# Shaping a Minibinder for a YacP-like NYN Domain

The starting design is a helical minibinder of 72 residues, directed at a YacP-like NYN domain-containing protein from Rubritalea.

Starting design: MSEEEEEELLDEAEIAFAFLILLREIKRKGGVDDPALVEKLEFFLRKVKPEVVPESFRRRARRAVEEWRRSQ

Target: MQSILIVDGHSAIFATEYLLQLHRDNPGMARTELHRELTRFQDTSSYAVVLVFDGKGHDRDQPLRGEEDIMVIYSKTGETADTVIERLAARFADKYQLVVASNDRMVLDCVSAFGATPSSIRSMWAMIDHY

Folding the sequences together gives this model.
Amino acid sequence: MQSILIVDGHSAIFATEYLLQLHRDNPGMARTELHRELTRFQDTSSYAVVLVFDGKGHDRDQPLRGEEDIMVIYSKTGETADTVIERLAARFADKYQLVVASNDRMVLDCVSAFGATPSSIRSMWAMIDHY
Amino acid sequence: MSEEEEEELLDEAEIAFAFLILLREIKRKGGVDDPALVEKLEFFLRKVKPEVVPESFRRRARRAVEEWRRSQ
Repeated sequence: MQSILIVDGHSAIFATEYLLQLHRDNPGMARTELHRELTRFQDTSSYAVVLVFDGKGHDRDQPLRGEEDIMVIYSKTGETADTVIERLAARFADKYQLVVASNDRMVLDCVSAFGATPSSIRSMWAMIDHY
Repeated sequence: MSEEEEEELLDEAEIAFAFLILLREIKRKGGVDDPALVEKLEFFLRKVKPEVVPESFRRRARRAVEEWRRSQ
């Protein structure tokens, strides 16, 4: 069964000290570095990675892309990254092994109820380090 | 409900998710070796809007279909 890591991008940046510092200097750089780290994980593991951000004007804010990229999803106007993540879990948690990484307790409780494995951002990095 | 009807009910984020999974399966297999996978790739390419799935992903899907067809 395919394993998927769904990452709350805002949680990841704000909970990871060096990414938060990059974000304060240049938000686009923080997104680019997070994207690079997660791409390496996807390339070295059996996981597929989905990275979710809140998005307005997402074309202007998208990170640089290479070949073999992870999938980055921006929420639409009028919804949030949390809503996107919860909907993905509702649709796909019974078909795949989903790990959802976020620091929002309500998001984690919701996705867990759909059958996804909840993870804090700290736990996400610990999992990635084991690969 | 048919697989096509179910997939037409997906929103944009769900489509992007499904597309990623399909490409990962193809990469793991070392290419497309099943006509059902080709049909599914072509279905997603028809239904996916450019703003939902980046061109790099779409290009990879097209290349995989073309490579399969040349191997037939």

The binder's second helix lies across the target's strands. Binder Ala13, Ala16, Phe17, Leu20 and Ile21 cover a hydrophobic surface that includes target Ile4, Val50, Met71, Ile73 and Phe92. Binder Val53 and Phe57 also meet target Met71, and salt bridges line the rim.

All structures and changes in binding described here are predictions, not measurements. Each mutant carries swaps in the parent sequence, the best binder design so far.

## The central helix and its scaffold

The first mutant combines L9K and L20M. Leu9 grazes target Arg91, while Leu20 rests on target Ala48 and Met71. The pair is predicted to be beneficial and enters the parent sequence. Lys9 makes no lasting contact, whereas Met20 keeps both partners and adds target Val50, suggesting that its flexible chain fits this patch better.

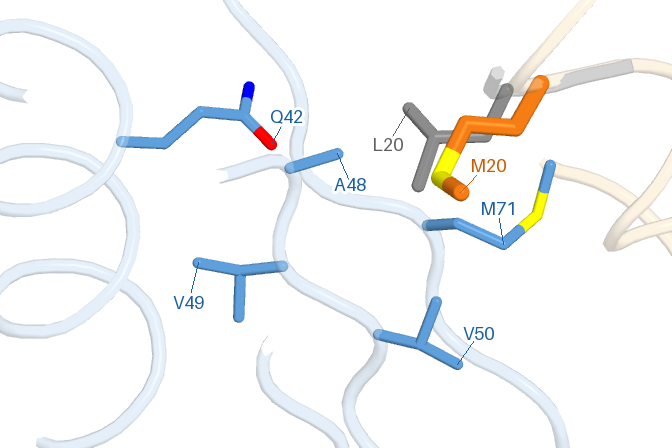
L20M beside target Ala48, Val50 and Met71, with the old side chain gray, the new one orange and target residues blue. Only one of the repeated predictions is pictured each time, with dashes for its possible hydrogen bonds; the text counts only contacts that most of the models share.

Next come E8R, E14D, F17Y and R24A. Glu8 has no regular partner, Glu14 touches target Arg91 and Phe92, Phe17 sits among target Ile4, Val50, Leu88, Phe92 and Tyr96, and Arg24 hydrogen-bonds to the backbone of target Tyr47. The mutant is predicted to bind far worse and cannot be placed reliably. Burying a tyrosine hydroxyl may be costly, but no swap is isolated.

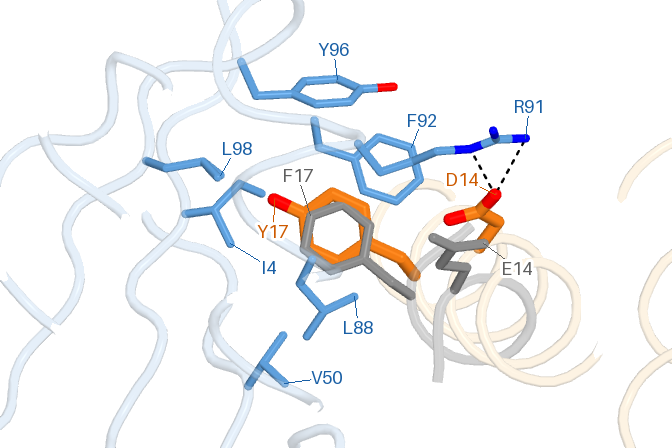
F17Y and E14D with target Ile4, Val50, Leu88, Arg91 and Phe92.

V65I alters a fourth-helix residue with no stable target contact. The modelled interface improves, and the swap is kept. Ile65 also stays clear of the target, so contacts do not explain the gain.

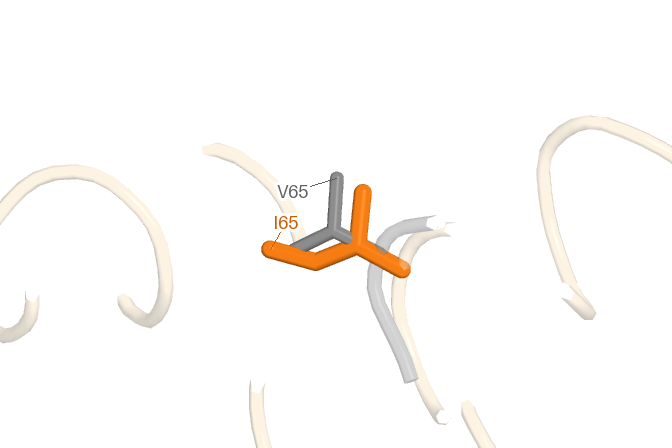
V65I, with no target residue close enough to show.

## The loops and the hydrophobic surface

D11E and P54I change two loops. Asp11 forms a salt bridge with target Arg87, and Pro54 brushes target Ile70, Met71 and Val72. Together they are predicted to be strongly deleterious. Glu11 pairs with target Lys76 instead, and Ile54 loses touch, perhaps because proline's rigidity held its loop in place.

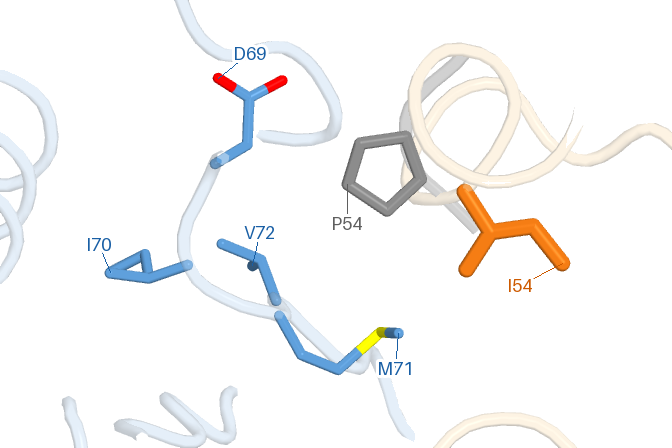
P54I near target Asp69, Ile70, Met71 and Val72.

V53A shortens a side chain lying against target Met71. It is predicted to be harmful. Ala53 still reaches that methionine, but probably covers less of it.

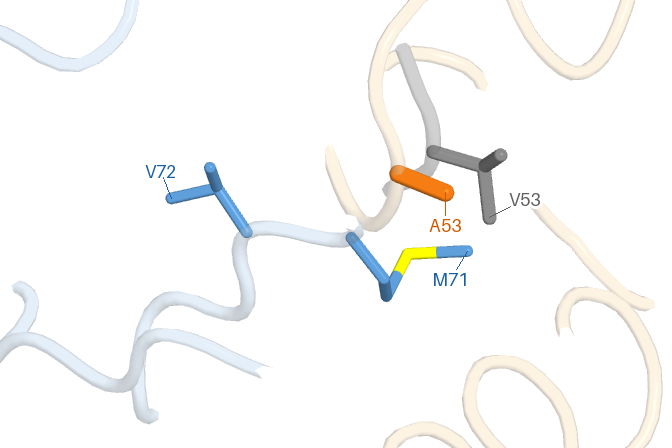
V53A beside target Met71 and Val72.

V53A is then paired with I21V, where Ile21 contacts target Ile4 and Tyr96. The modelled interface deteriorates. Val21 retains only target Tyr96, Ala53 disengages, and binder Met20 loses target Val50. Trimming both side chains seems to loosen the hydrophobic packing.

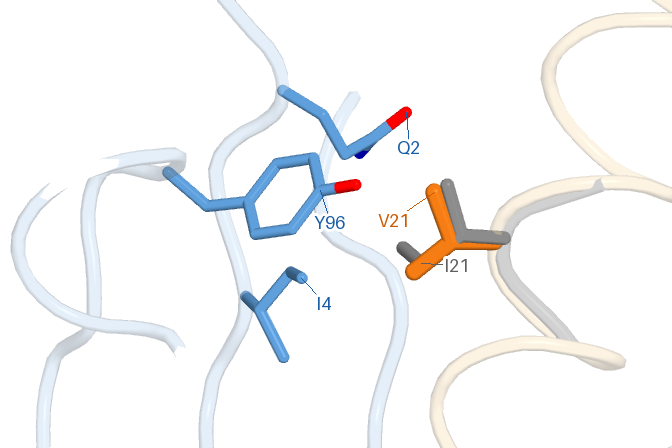
I21V with target Gln2, Ile4 and Tyr96.

A18V enlarges a second-helix residue with no persistent target contact. This mutant is predicted to bind worse, although Val18 now meets target Phe92. Crowding, or valine's weaker preference for helices, could outweigh the added contact.

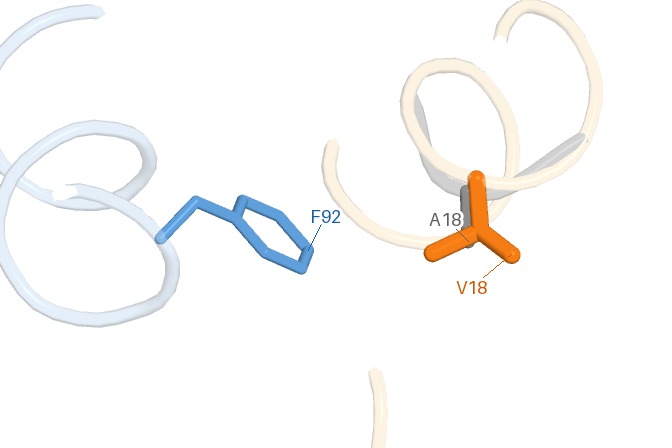
A18V next to target Phe92.

E51P and F57L replace an unengaged loop glutamate and a ring spanning target Asp69, Ile70 and Met71. The combination is predicted to be very harmful. Leu57 reaches only target Met71, Pro51 skims target Val72, and binder Ala16 loses target Ile73. Lost aromatic coverage and a constrained loop are both plausible causes.

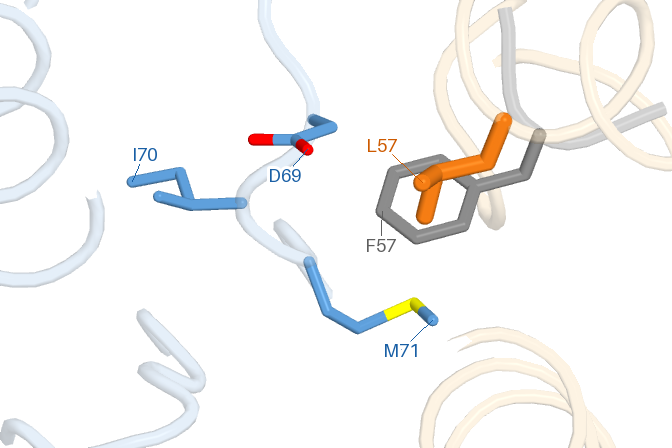
F57L against target Asp69, Ile70 and Met71.

## The polar rim

K9L restores leucine at a position without target partners, while E12P removes a salt bridge to target Lys76. The pair is predicted to be neutral, and the parent sequence stands. Both new residues touch the target only lightly. Binder Asp11 and Glu14 gain packing against target Arg87, which may offset the lost bridge.

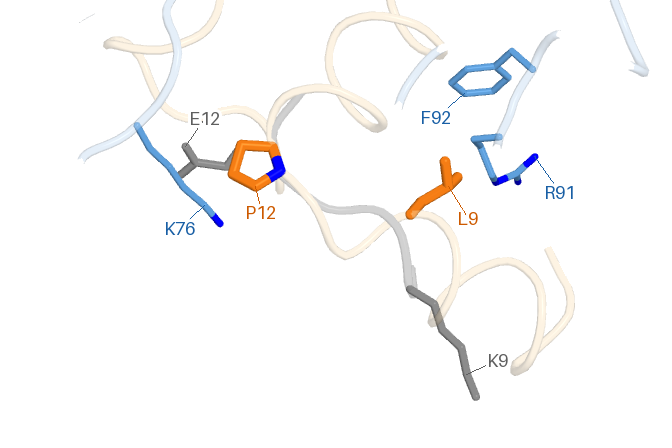
E12P and K9L with target Lys76, Arg91 and Phe92.

E14Q removes the charge from a residue resting on target Arg91 and Phe92. It is predicted to be harmless, but is not adopted. Gln14 keeps both contacts and hydrogen-bonds to the backbone of target Arg87, so a negative charge appears dispensable here.

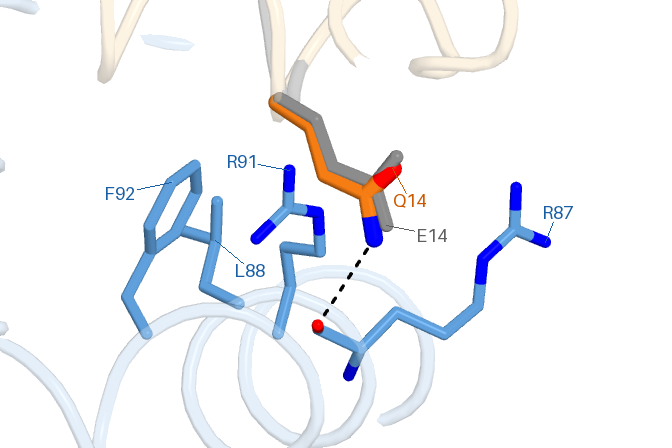
E14Q among target Arg87, Leu88, Arg91 and Phe92.

R24A, R28G, K29R and A64V arrive together. Arg24 and Arg28 hydrogen-bond to the target at the Tyr47 backbone and Gln2, respectively; Lys29 and Ala64 stand apart from it. The mutant is predicted to bind worse. Both bonds vanish, and the central helix loses some hydrophobic contacts while gaining others. The missing bonds or a helix-loosening glycine may be responsible.

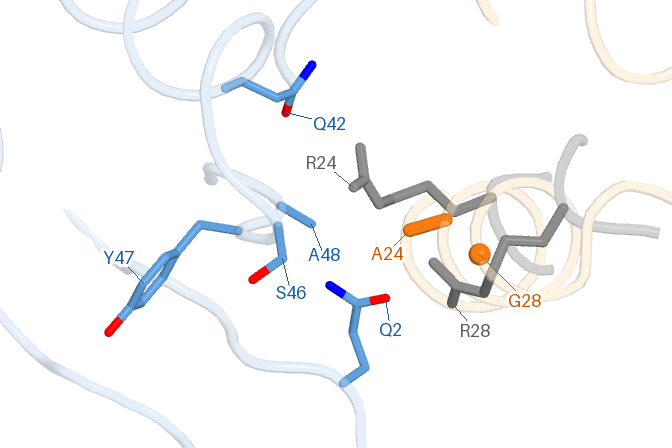
R24A and R28G near target Gln2, Tyr47 and Ala48.

S56Y puts a large ring where serine just reaches target Asp69. The swap is predicted to be deleterious. Tyr56 lies against target Glu68 and Asp69 and hydrogen-bonds to the former, gains that leave the outcome unexplained.

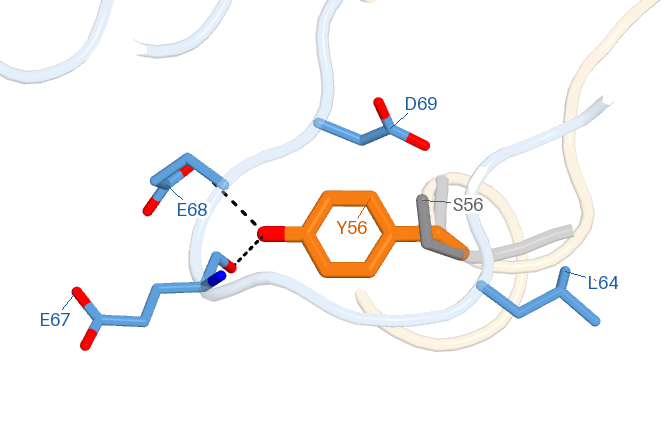
S56Y beside target Glu67, Glu68 and Asp69.

Another mutant combines E12D, E14Q, R28A and V53A. On the target, the old residues contact, in turn, Lys76, the Arg91 and Phe92 pair, Gln2, and Met71. It is predicted to bind better and becomes the parent sequence. Asp12 preserves the salt bridge, Gln14 adds its backbone hydrogen bond, Ala28 lets go, and Ala53 stays on target Met71. Since E14Q alone is predicted to be neutral and V53A harmful, the gain presumably comes from the other swaps or from the combination.

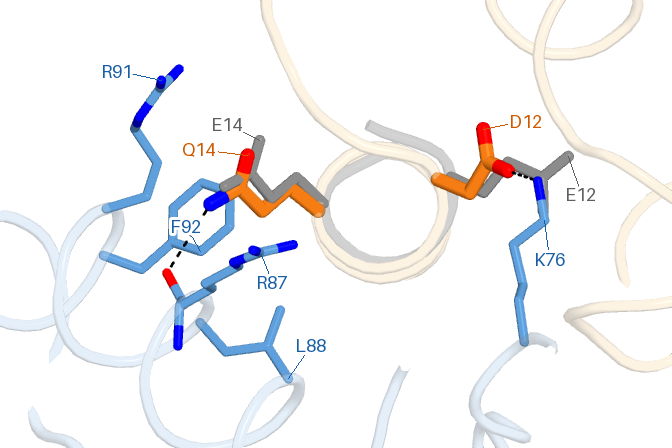
E14Q and E12D with target Lys76, Arg87, Arg91 and Phe92.

## The helix face and its flanks

A13G, A16G, M20I and P54I alter residues gathered around target Met71 and Ile73, with Pro54 now settled against target Glu68, Met71 and Val72. The modelled interface deteriorates sharply. The glycines and Ile54 make only glancing contacts, and Ile20 loses target Ala48 and Val50. Thinner packing and a more flexible helix probably both contribute.

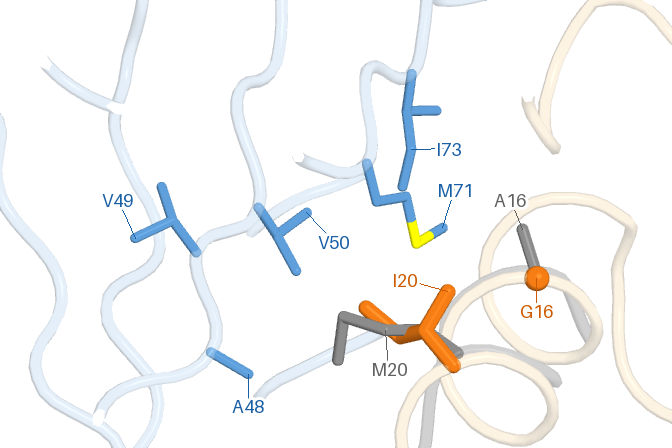
M20I and A16G over target Ala48, Val50, Met71 and Ile73.

A18V returns in the new parent sequence, where Ala18 lightly touches target Phe92. Again it is predicted to be harmful. Val18 makes fuller contact with that ring, reinforcing the inference that a branched side chain suits this spot poorly.

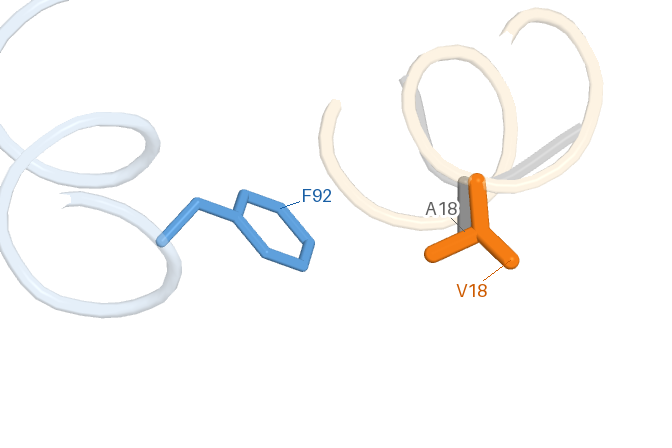
A18V and the neighboring target Phe92.

L10M, Q14E, K49V and R60P span both flanks. Leu10 and Gln14 lean on target Arg91, Lys49 lies near the like-charged target Lys76, and Arg60 engages target Asp69 and the Glu68 backbone. The set is predicted to be deleterious. Met10 keeps its contact, Glu14 trades its hydrogen bond for a salt bridge to target Arg91, and Val49 and Pro60 have no partners. Losing the arginine's bonds and placing proline in a helix may outweigh any relief of repulsion.

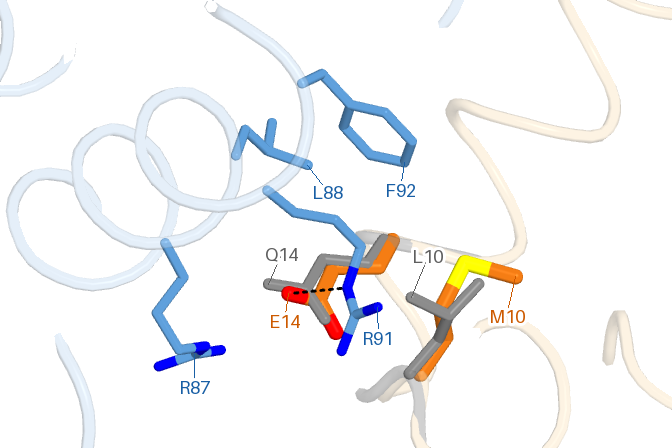
Q14E and L10M near target Arg87, Arg91 and Phe92.

## The whole interface

The best design carries L9K, E12D, E14Q, L20M, R28A, V53A and V65I. Its interface is modelled with confidence, and it is predicted to bind far better than the starting design.

Final design: MSEEEEEEKLDDAQIAFAFMILLREIKAKGGVDDPALVEKLEFFLRKVKPEVAPESFRRRARRAIEEWRRSQ

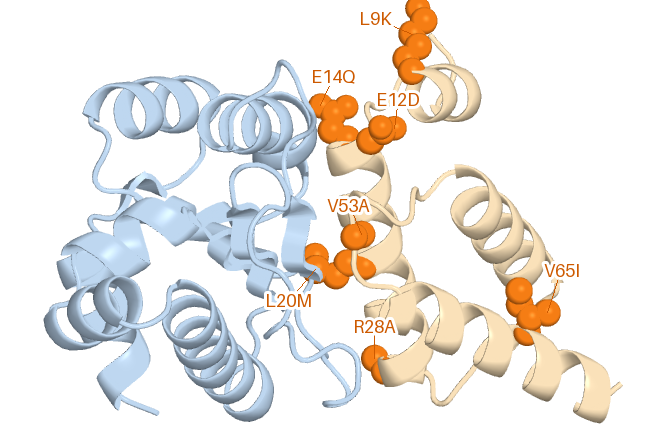
The final complex, with the target pale blue, the binder pale orange and side chains that differ from the start as orange spheres.

The predictions favor a hydrophobic helix face on the binder: phenylalanine at 17, methionine at 20, isoleucine at 21, and small alanines at 13, 16 and 18. Binder Pro54 and aromatic Phe57 complete the cover around target Met71. At the rim, they favor acidic residues at 11 and 12 facing target Arg87 and Lys76, glutamine or glutamate at 14, and arginines at 24 and 60. Many of these preferences rest on combined swaps and remain tentative.

The predictions disfavor mutants that thin the hydrophobic packing, put glycine in the central helix or replace Pro54 with isoleucine. They also disfavor valine at 18 and tyrosine at 56, where more contact comes with worse predicted binding.